# Nanobody substitutions against a PIN domain protein

The target is a PIN domain-containing protein from Alphaproteobacteria.

Target sequence: MAAFVDTNVLLYLISADTRKAAIAEEVLRTGGHVSVQNLAEMTAVCRRKAKMDWEEIEAVRSLVRQQCKVHPLTVSVHNRAFAIAAQTGYSIYDAQILAAAAKAGCGVVLSEDMHDGHDLSALGLPVVIRNPFVGGSQ

Starting nanobody, numbered sequentially along the chain: QVQLVESGGGLVQPGGRLRLSCAASGFVGRMIRMQWYRQSPGTERELVAAIAKYSETTDYGDSVKGRFTISRDNAKTTVYLEMNSLKPEDTATYYCSARSLFDKYWGRGTQVTVSS

The predicted pose of the binder on its target:
Amino acid sequence: MAAFVDTNVLLYLISADTRKAAIAEEVLRTGGHVSVQNLAEMTAVCRRKAKMDWEEIEAVRSLVRQQCKVHPLTVSVHNRAFAIAAQTGYSIYDAQILAAAAKAGCGVVLSEDMHDGHDLSALGLPVVIRNPFVGGSQ
Amino acid sequence: QVQLVESGGGLVQPGGRLRLSCAASGFVGRMIRMQWYRQSPGTERELVAAIAKYSETTDYGDSVKGRFTISRDNAKTTVYLEMNSLKPEDTATYYCSARSLFDKYWGRGTQVTVSS
């Protein structure tokens, strides 16, 4: 089953947290979906906070591009995101991920930072947010 | 090829301290995470500590939190494990491990024995 993957999940690929890194790797192995926005956000964090050089970032970026289908950020996606943000209070950036997921036909968005279990069907968006790290404490 | 060489193991009394070192060779900046694992006879290998190369974030097994500290040198090719307040339960073979995006590497291990 295809899932749309938020940036915070992707960043576990370079994290010290071995358990969450393994979960993120399995998500990518099964064929995830991401937005160009996720790639841009990941690059910014890798560059600014992790202080990675461009060749190192390219290695991670290439893995994500090879394992995931990358979706464009379009005016249509942004327009829908604007409506979502206005109704939910999510940031415009989070709302764009939710809108992109719906357009890609993904019923699930994997994120650690958004509201786990939030079902946006009432807003006409057939997307549920899931935290892929919940339930594995050992 | 990547080689990991552990050193610093030995015999120590309860309450003592040791510093383990793991020197990595053959890496060309592709390593993203280094870890220490340990294994006692008849048990499965367990995570002791991990450090991300670039973010400097760390993680620890519950049984060693507050007593052990993982760190790296400035060149990020050597990883250390500072082991304080050692207990007989810490007796094990300690293994260094490194992960690139595609591969996982193991050292040969170094023995730590904490005798009462």

Every structure and binding outcome here comes from prediction, and nothing has been measured.

## 1. Y54Q

Predicted affinity falls with Y54Q. The substitution replaces an aromatic ring in the binder's CDR2 loop with a flexible, polar amide. Neither this variant nor the starting nanobody can be placed reliably on the target, so no particular contact explains the drop. The starting design remains the parent sequence, the one each new variant is built from and compared with.

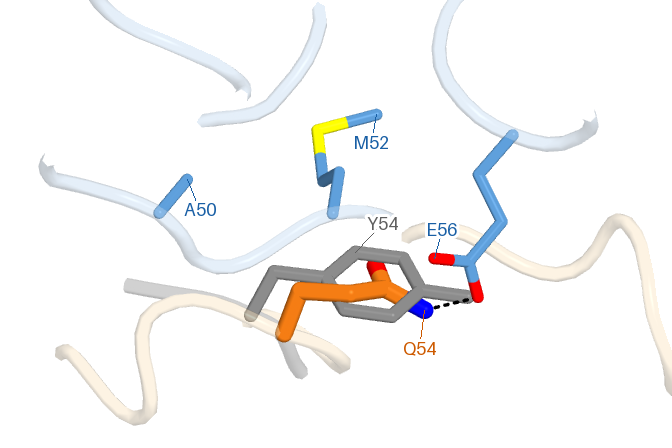
Y54Q near target A50, M52 and E56, with the old side chain in gray, the new one in orange and target residues in blue. Here and below, any dashes link polar atoms that lie close in one sampled model; some don't hold up in repeat predictions, and the text doesn't count them.

## 2. R33H + Y54V

R33H + Y54V comes out behind in the prediction. CDR1 trades a long, positive arginine for a shorter, mostly neutral histidine, while CDR2 trades tyrosine for a small branched side chain. The binding position is still uncertain, and the loss cannot be assigned to either substitution.

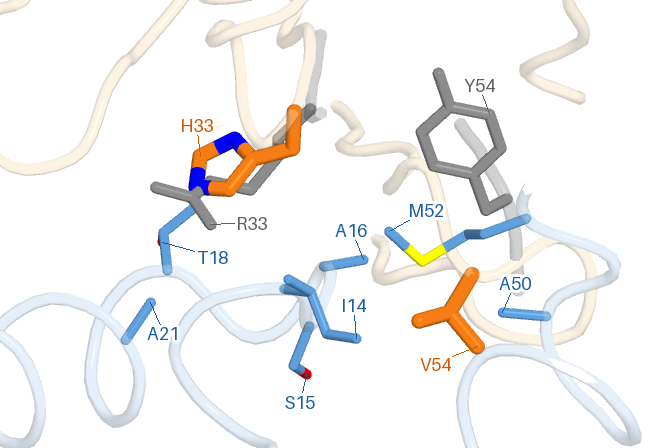
R33H + Y54V with target I14, S15, A16, T18, A21, A50 and M52.

## 3. T57N

The model finds T57N less likely to bind. This CDR2 position stays polar, but gives up threonine's hydroxyl and methyl groups for an amide. Without a dependable structure of either complex, the reason stays open.

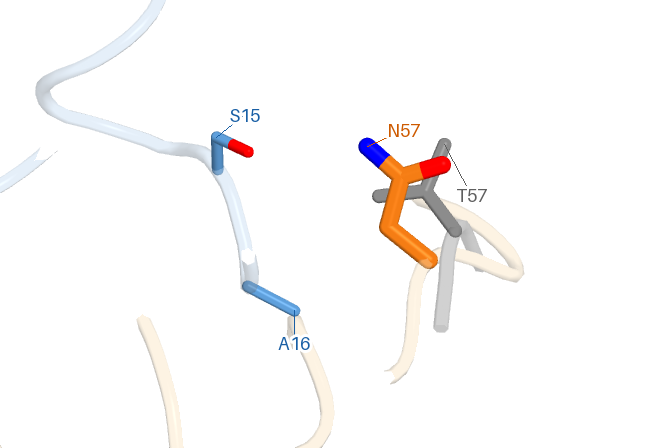
T57N beside target S15 and A16.

## 4. Y54D

Y54D is a poorer predicted binder than the parent sequence. Aspartate is short and negative, with little of tyrosine's capacity to cover a nonpolar surface. That could matter, but the model again settles on no clear binding arrangement.

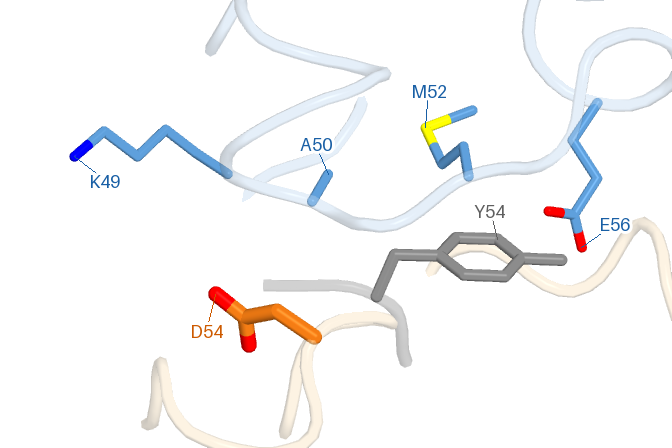
Y54D with target K49, A50, M52 and E56.

## 5. Y54K

With Y54K, predicted affinity drops. A positive charge at binder position 54 thus fails to help, just as a negative one did. Every replacement so far removes the ring, which hints that it is useful, although the placement is too uncertain to say how.

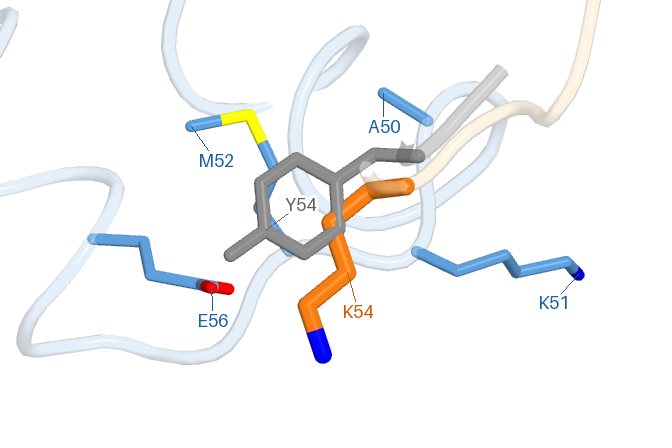
Y54K with target A50, K51, M52 and E56.

## 6. R99S

R99S comes out far ahead in the prediction. The nanobody now takes up a well-defined position on the target, yet the new serine in CDR3 makes no consistent contact there.

The benefit therefore looks indirect. A bulky, charged arginine may have obstructed the approach or held CDR3 in an unsuitable shape, and a small serine could relieve either problem. R99S is carried forward in the new parent sequence.

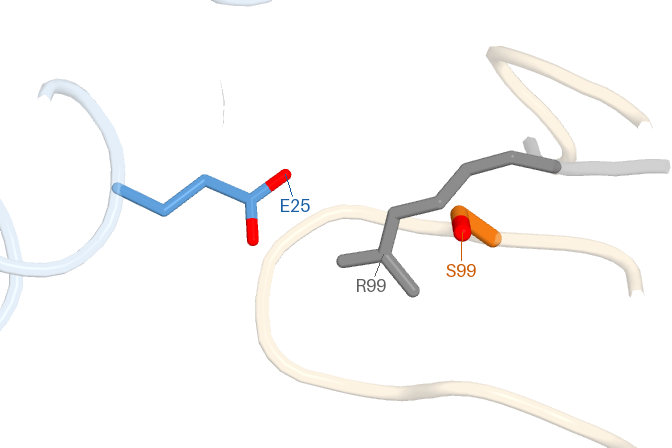
R99S shown with target E25.

## 7. Y54L

Y54L lowers predicted affinity. In the parent sequence, the binder's Y54 lies against target M52, E56 and V60, while leucine keeps only the contact with M52. Leucine is hydrophobic too, but it is shorter and has no flat face. In this setting, it seems to cover the patch less well than the ring does.

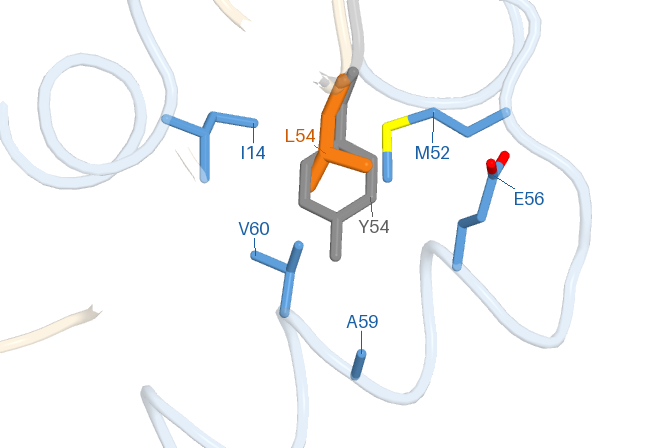
Y54L among target I14, M52, E56, A59 and V60.

## 8. F102E

F102E is far less likely to bind, by the model. The phenylalanine in CDR3 rests against target E25, R29 and Q67, and the glutamate holds no lasting contact with the target.

Those target residues are charged or polar at their tips, but their carbon stems offer a surface for an aromatic ring. Glutamate probably loses that fit, and its charge may be repelled by target E25. No stable salt bridge to R29 appears in compensation.

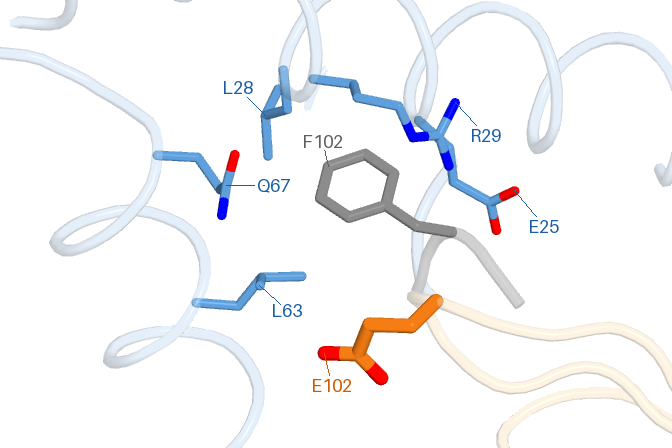
F102E with target E25, L28, R29, L63 and Q67.

## 9. Y54N

The prediction puts Y54N behind the parent sequence. Asparagine still touches target M52 and forms a hydrogen bond to target E56, but it loses the ring's packing against E56 and V60. Elsewhere, binder F102 gains contact with target L63, while binder D59 leaves target A16 and binder L101 leaves target E25.

An exposed hydrogen bond has to compete with water, so it plausibly repays too little of the lost packing.

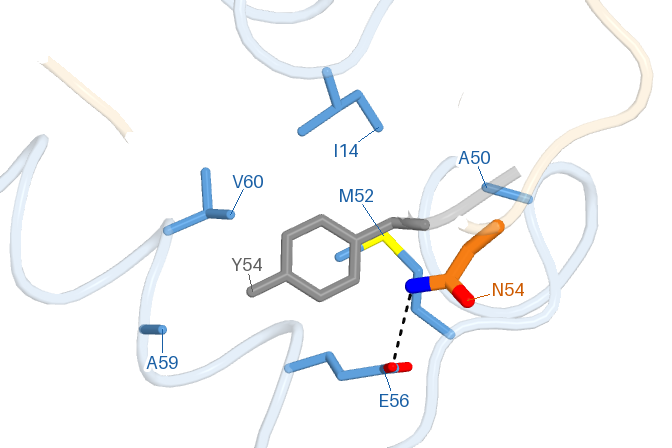
Y54N with target I14, A50, M52, E56, A59 and V60.

## 10. A52Y

Predicted affinity falls steeply with A52Y. The binder's A52, in CDR2, sits snugly against S15 and A16 in a target loop. With tyrosine there, the model can no longer place the nanobody with confidence. The likely cause is crowding, since a gap that suits a methyl group may have no room for a ring.

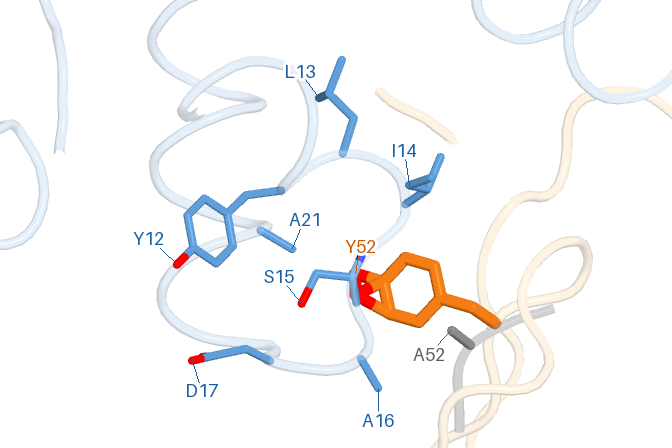
A52Y with target Y12, L13, I14, S15, A16, D17 and A21.

## 11. A50V

A50V makes a poorer predicted binder. The binder's A50, in CDR2, only grazes target A16 and T18, and valine presses more fully against both. Meanwhile, binder R33 loses its contact with target A16, and binder D59 is no longer close to the like-charged target D17.

Closer packing and less repulsion would normally help, so the contacts do not readily explain this result. The extra bulk may shift how the nanobody sits on the target loop.

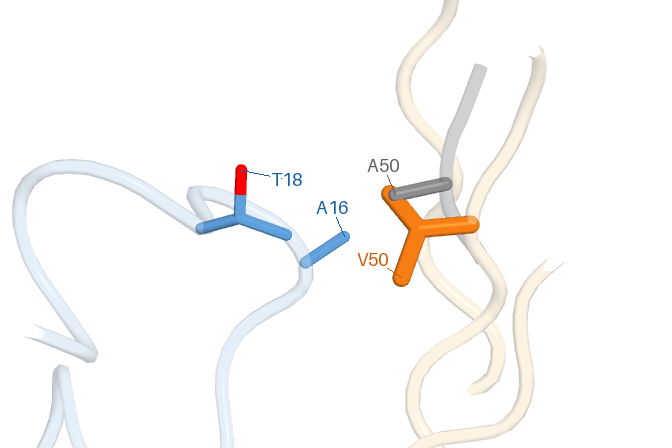
A50V beside target A16 and T18.

## 12. I32L

Predicted affinity rises with I32L. Isoleucine at this CDR1 position only brushes target L13 and I14, whereas leucine settles against L63 on a target helix. The two side chains are the same size but branch at different points, which apparently lets leucine reach a better hydrophobic partner.

Binder R33 loses its contact with target A16 here too, so that loss alone need not be costly. I32L joins R99S in the parent sequence.

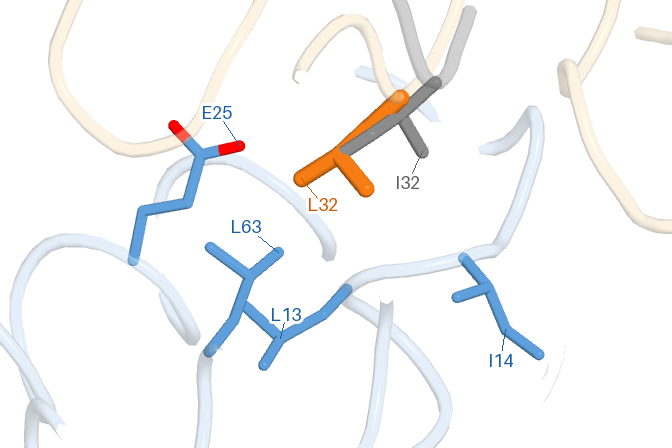
I32L with target L13, I14, E25 and L63.

## 13. R33Y

R33Y falls far behind in the prediction. In the parent sequence, the binder's R33 donates hydrogen bonds to the backbone of target L13 and S15 and forms a salt bridge with target E25. The tyrosine variant has no reliable binding position.

Arginine's guanidinium group can serve several acceptors at once while balancing a negative charge. A neutral ring with a single hydroxyl is unlikely to do the same job.

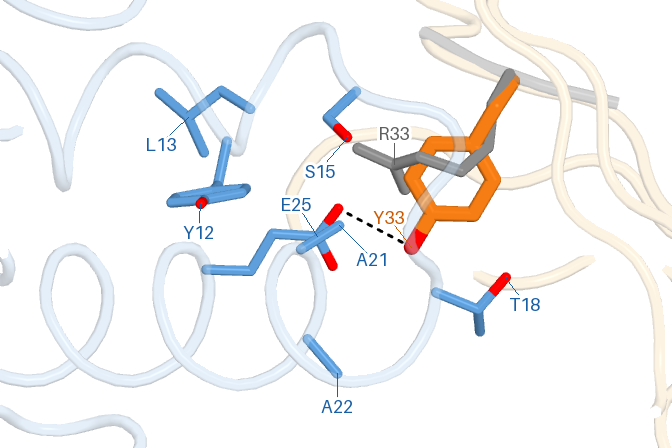
R33Y with target Y12, L13, S15, T18, A21, A22 and E25.

## 14. R33K + L101G

By the model, R33K + L101G is much less likely to bind. The parent's R33 ties into the target backbone and E25, and its L101, in CDR3, leans on target E25 and L63. After the substitutions, the complex is no longer well defined.

Lysine keeps the charge but lacks arginine's broad, flat array of hydrogen bond donors. Glycine removes a hydrophobic side chain and makes the loop more flexible. Either or both could account for the loss.

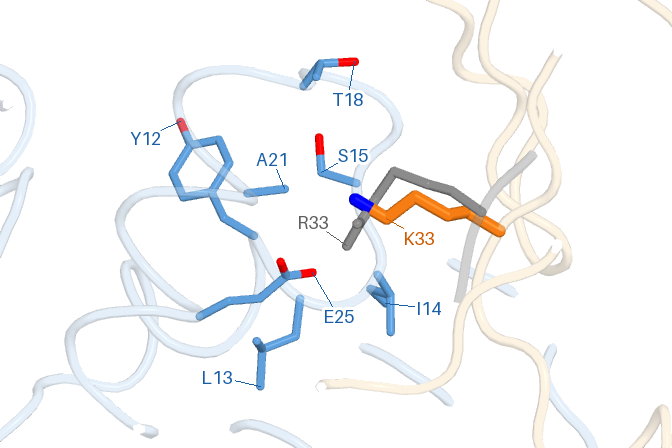
R33K with target Y12, L13, I14, S15, T18, A21 and E25.

## 15. E56G + T57D

E56G + T57D is a better predicted binder. Binder position 56 has no persistent target contact as either glutamate or glycine. Binder T57 hydrogen bonds to the backbone of target A16, which the aspartate touches only lightly. Nearby, binder S55 gains contact with target A50.

Losing a hydrogen bond is no obvious route to a gain. Glycine may let CDR2 bend into a better fit, or moving the negative charge along the loop may help, but neither substitution is tested alone. Both enter the parent sequence.

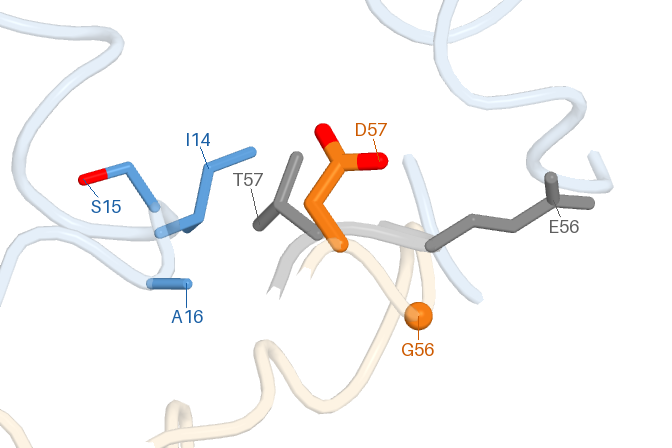
E56G + T57D with target I14, S15 and A16.

## 16. Y54L

On the updated parent sequence, Y54L leaves predicted affinity about the same. Tyrosine contacts target M52, E56 and V60, while leucine now lies against target E56 and A59.

The surroundings rearrange as well. Binder R33 loses its backbone hydrogen bonds to target L13 and S15 but touches A21, and binder S55 gains a hydrogen bond to the backbone of target I14. Binder A50 takes over from binder A52 against target A16.

These trades may roughly cancel. The same substitution was unfavorable in variant 7, so its effect appears to depend on the neighboring residues. The parent sequence keeps Y54.

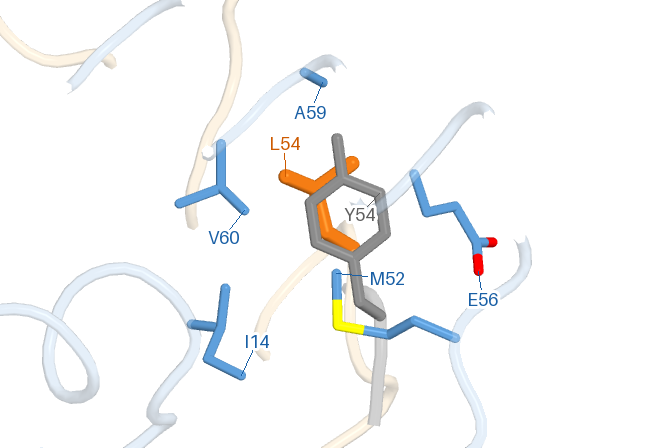
Y54L with target I14, M52, E56, A59 and V60.

## 17. M31I + S100T

M31I + S100T comes out level with the parent sequence in the prediction. Binder position 31, in CDR1, makes no sustained target contact with either side chain. At position 100, in CDR3, serine and threonine both just skim target E25. Conservative changes at the margin probably have little to disturb, and neither is kept.

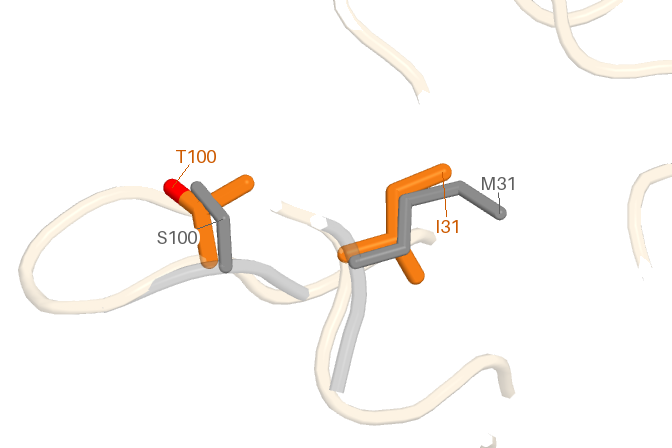
M31I + S100T, with no target residue close enough to be drawn.

## 18. A52L

A52L sharply reduces predicted affinity. Alanine's close fit against target S15 and A16 gives way to a complex the model cannot resolve with confidence. Leucine is smaller than tyrosine and wholly nonpolar, yet it too causes a large drop, which points to size as the problem at binder position 52.

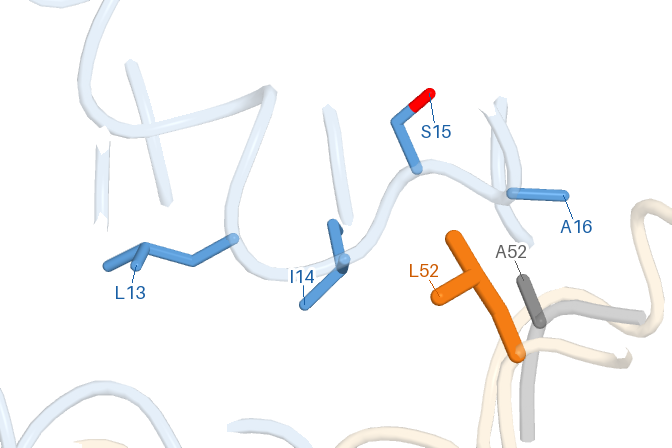
A52L with target L13, I14, S15 and A16.

## What this target wants from a binder

The best design overall is variant 15, carrying I32L + E56G + T57D + R99S. It is a far better predicted binder than the starting nanobody, and its modelled interface is confident.

Final sequence: QVQLVESGGGLVQPGGRLRLSCAASGFVGRMLRMQWYRQSPGTERELVAAIAKYSGDTDYGDSVKGRFTISRDNAKTTVYLEMNSLKPEDTATYYCSASSLFDKYWGRGTQVTVSS

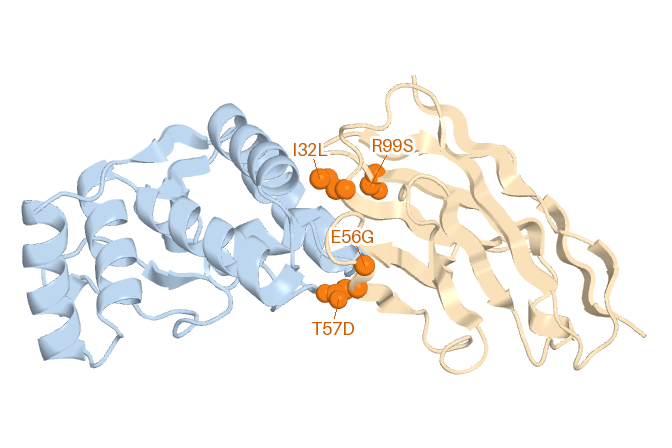
The whole final complex, with the target in pale blue, the binder in pale orange and side chains that differ from the start as orange spheres.

The predictions favor a binder that fits closely around the target's S15 and A16 loop while laying hydrophobic side chains on the neighboring helices. At the loop, they favor arginine at binder position 33, hydrogen bonding to the backbone of target L13 and S15, and small alanines at binder positions 50 and 52.

On the helices, binder L32 meets target L63, and binder L101 meets E25, L63 and Q67. The aromatic F102 lies against target E25, L28, R29 and Q67, and its backbone hydrogen bonds to E25. Tyrosine is the most dependable choice at binder position 54, covering target M52, E56 and V60, though leucine matches it in the final background.

Around this core, the predictions favor serine over arginine at binder position 99, and G56 with D57 as a pair, with binder S55 touching target A50. The framework's K76 forms a salt bridge with target E56, and binder D59 touches target A16 while sitting near the like-charged D17, but neither position was varied.

The changes to avoid, by the model, are added bulk at binder position 52 and, less severely, at 50, a ring in place of R33, an acid in place of F102, and polar or charged replacements for Y54.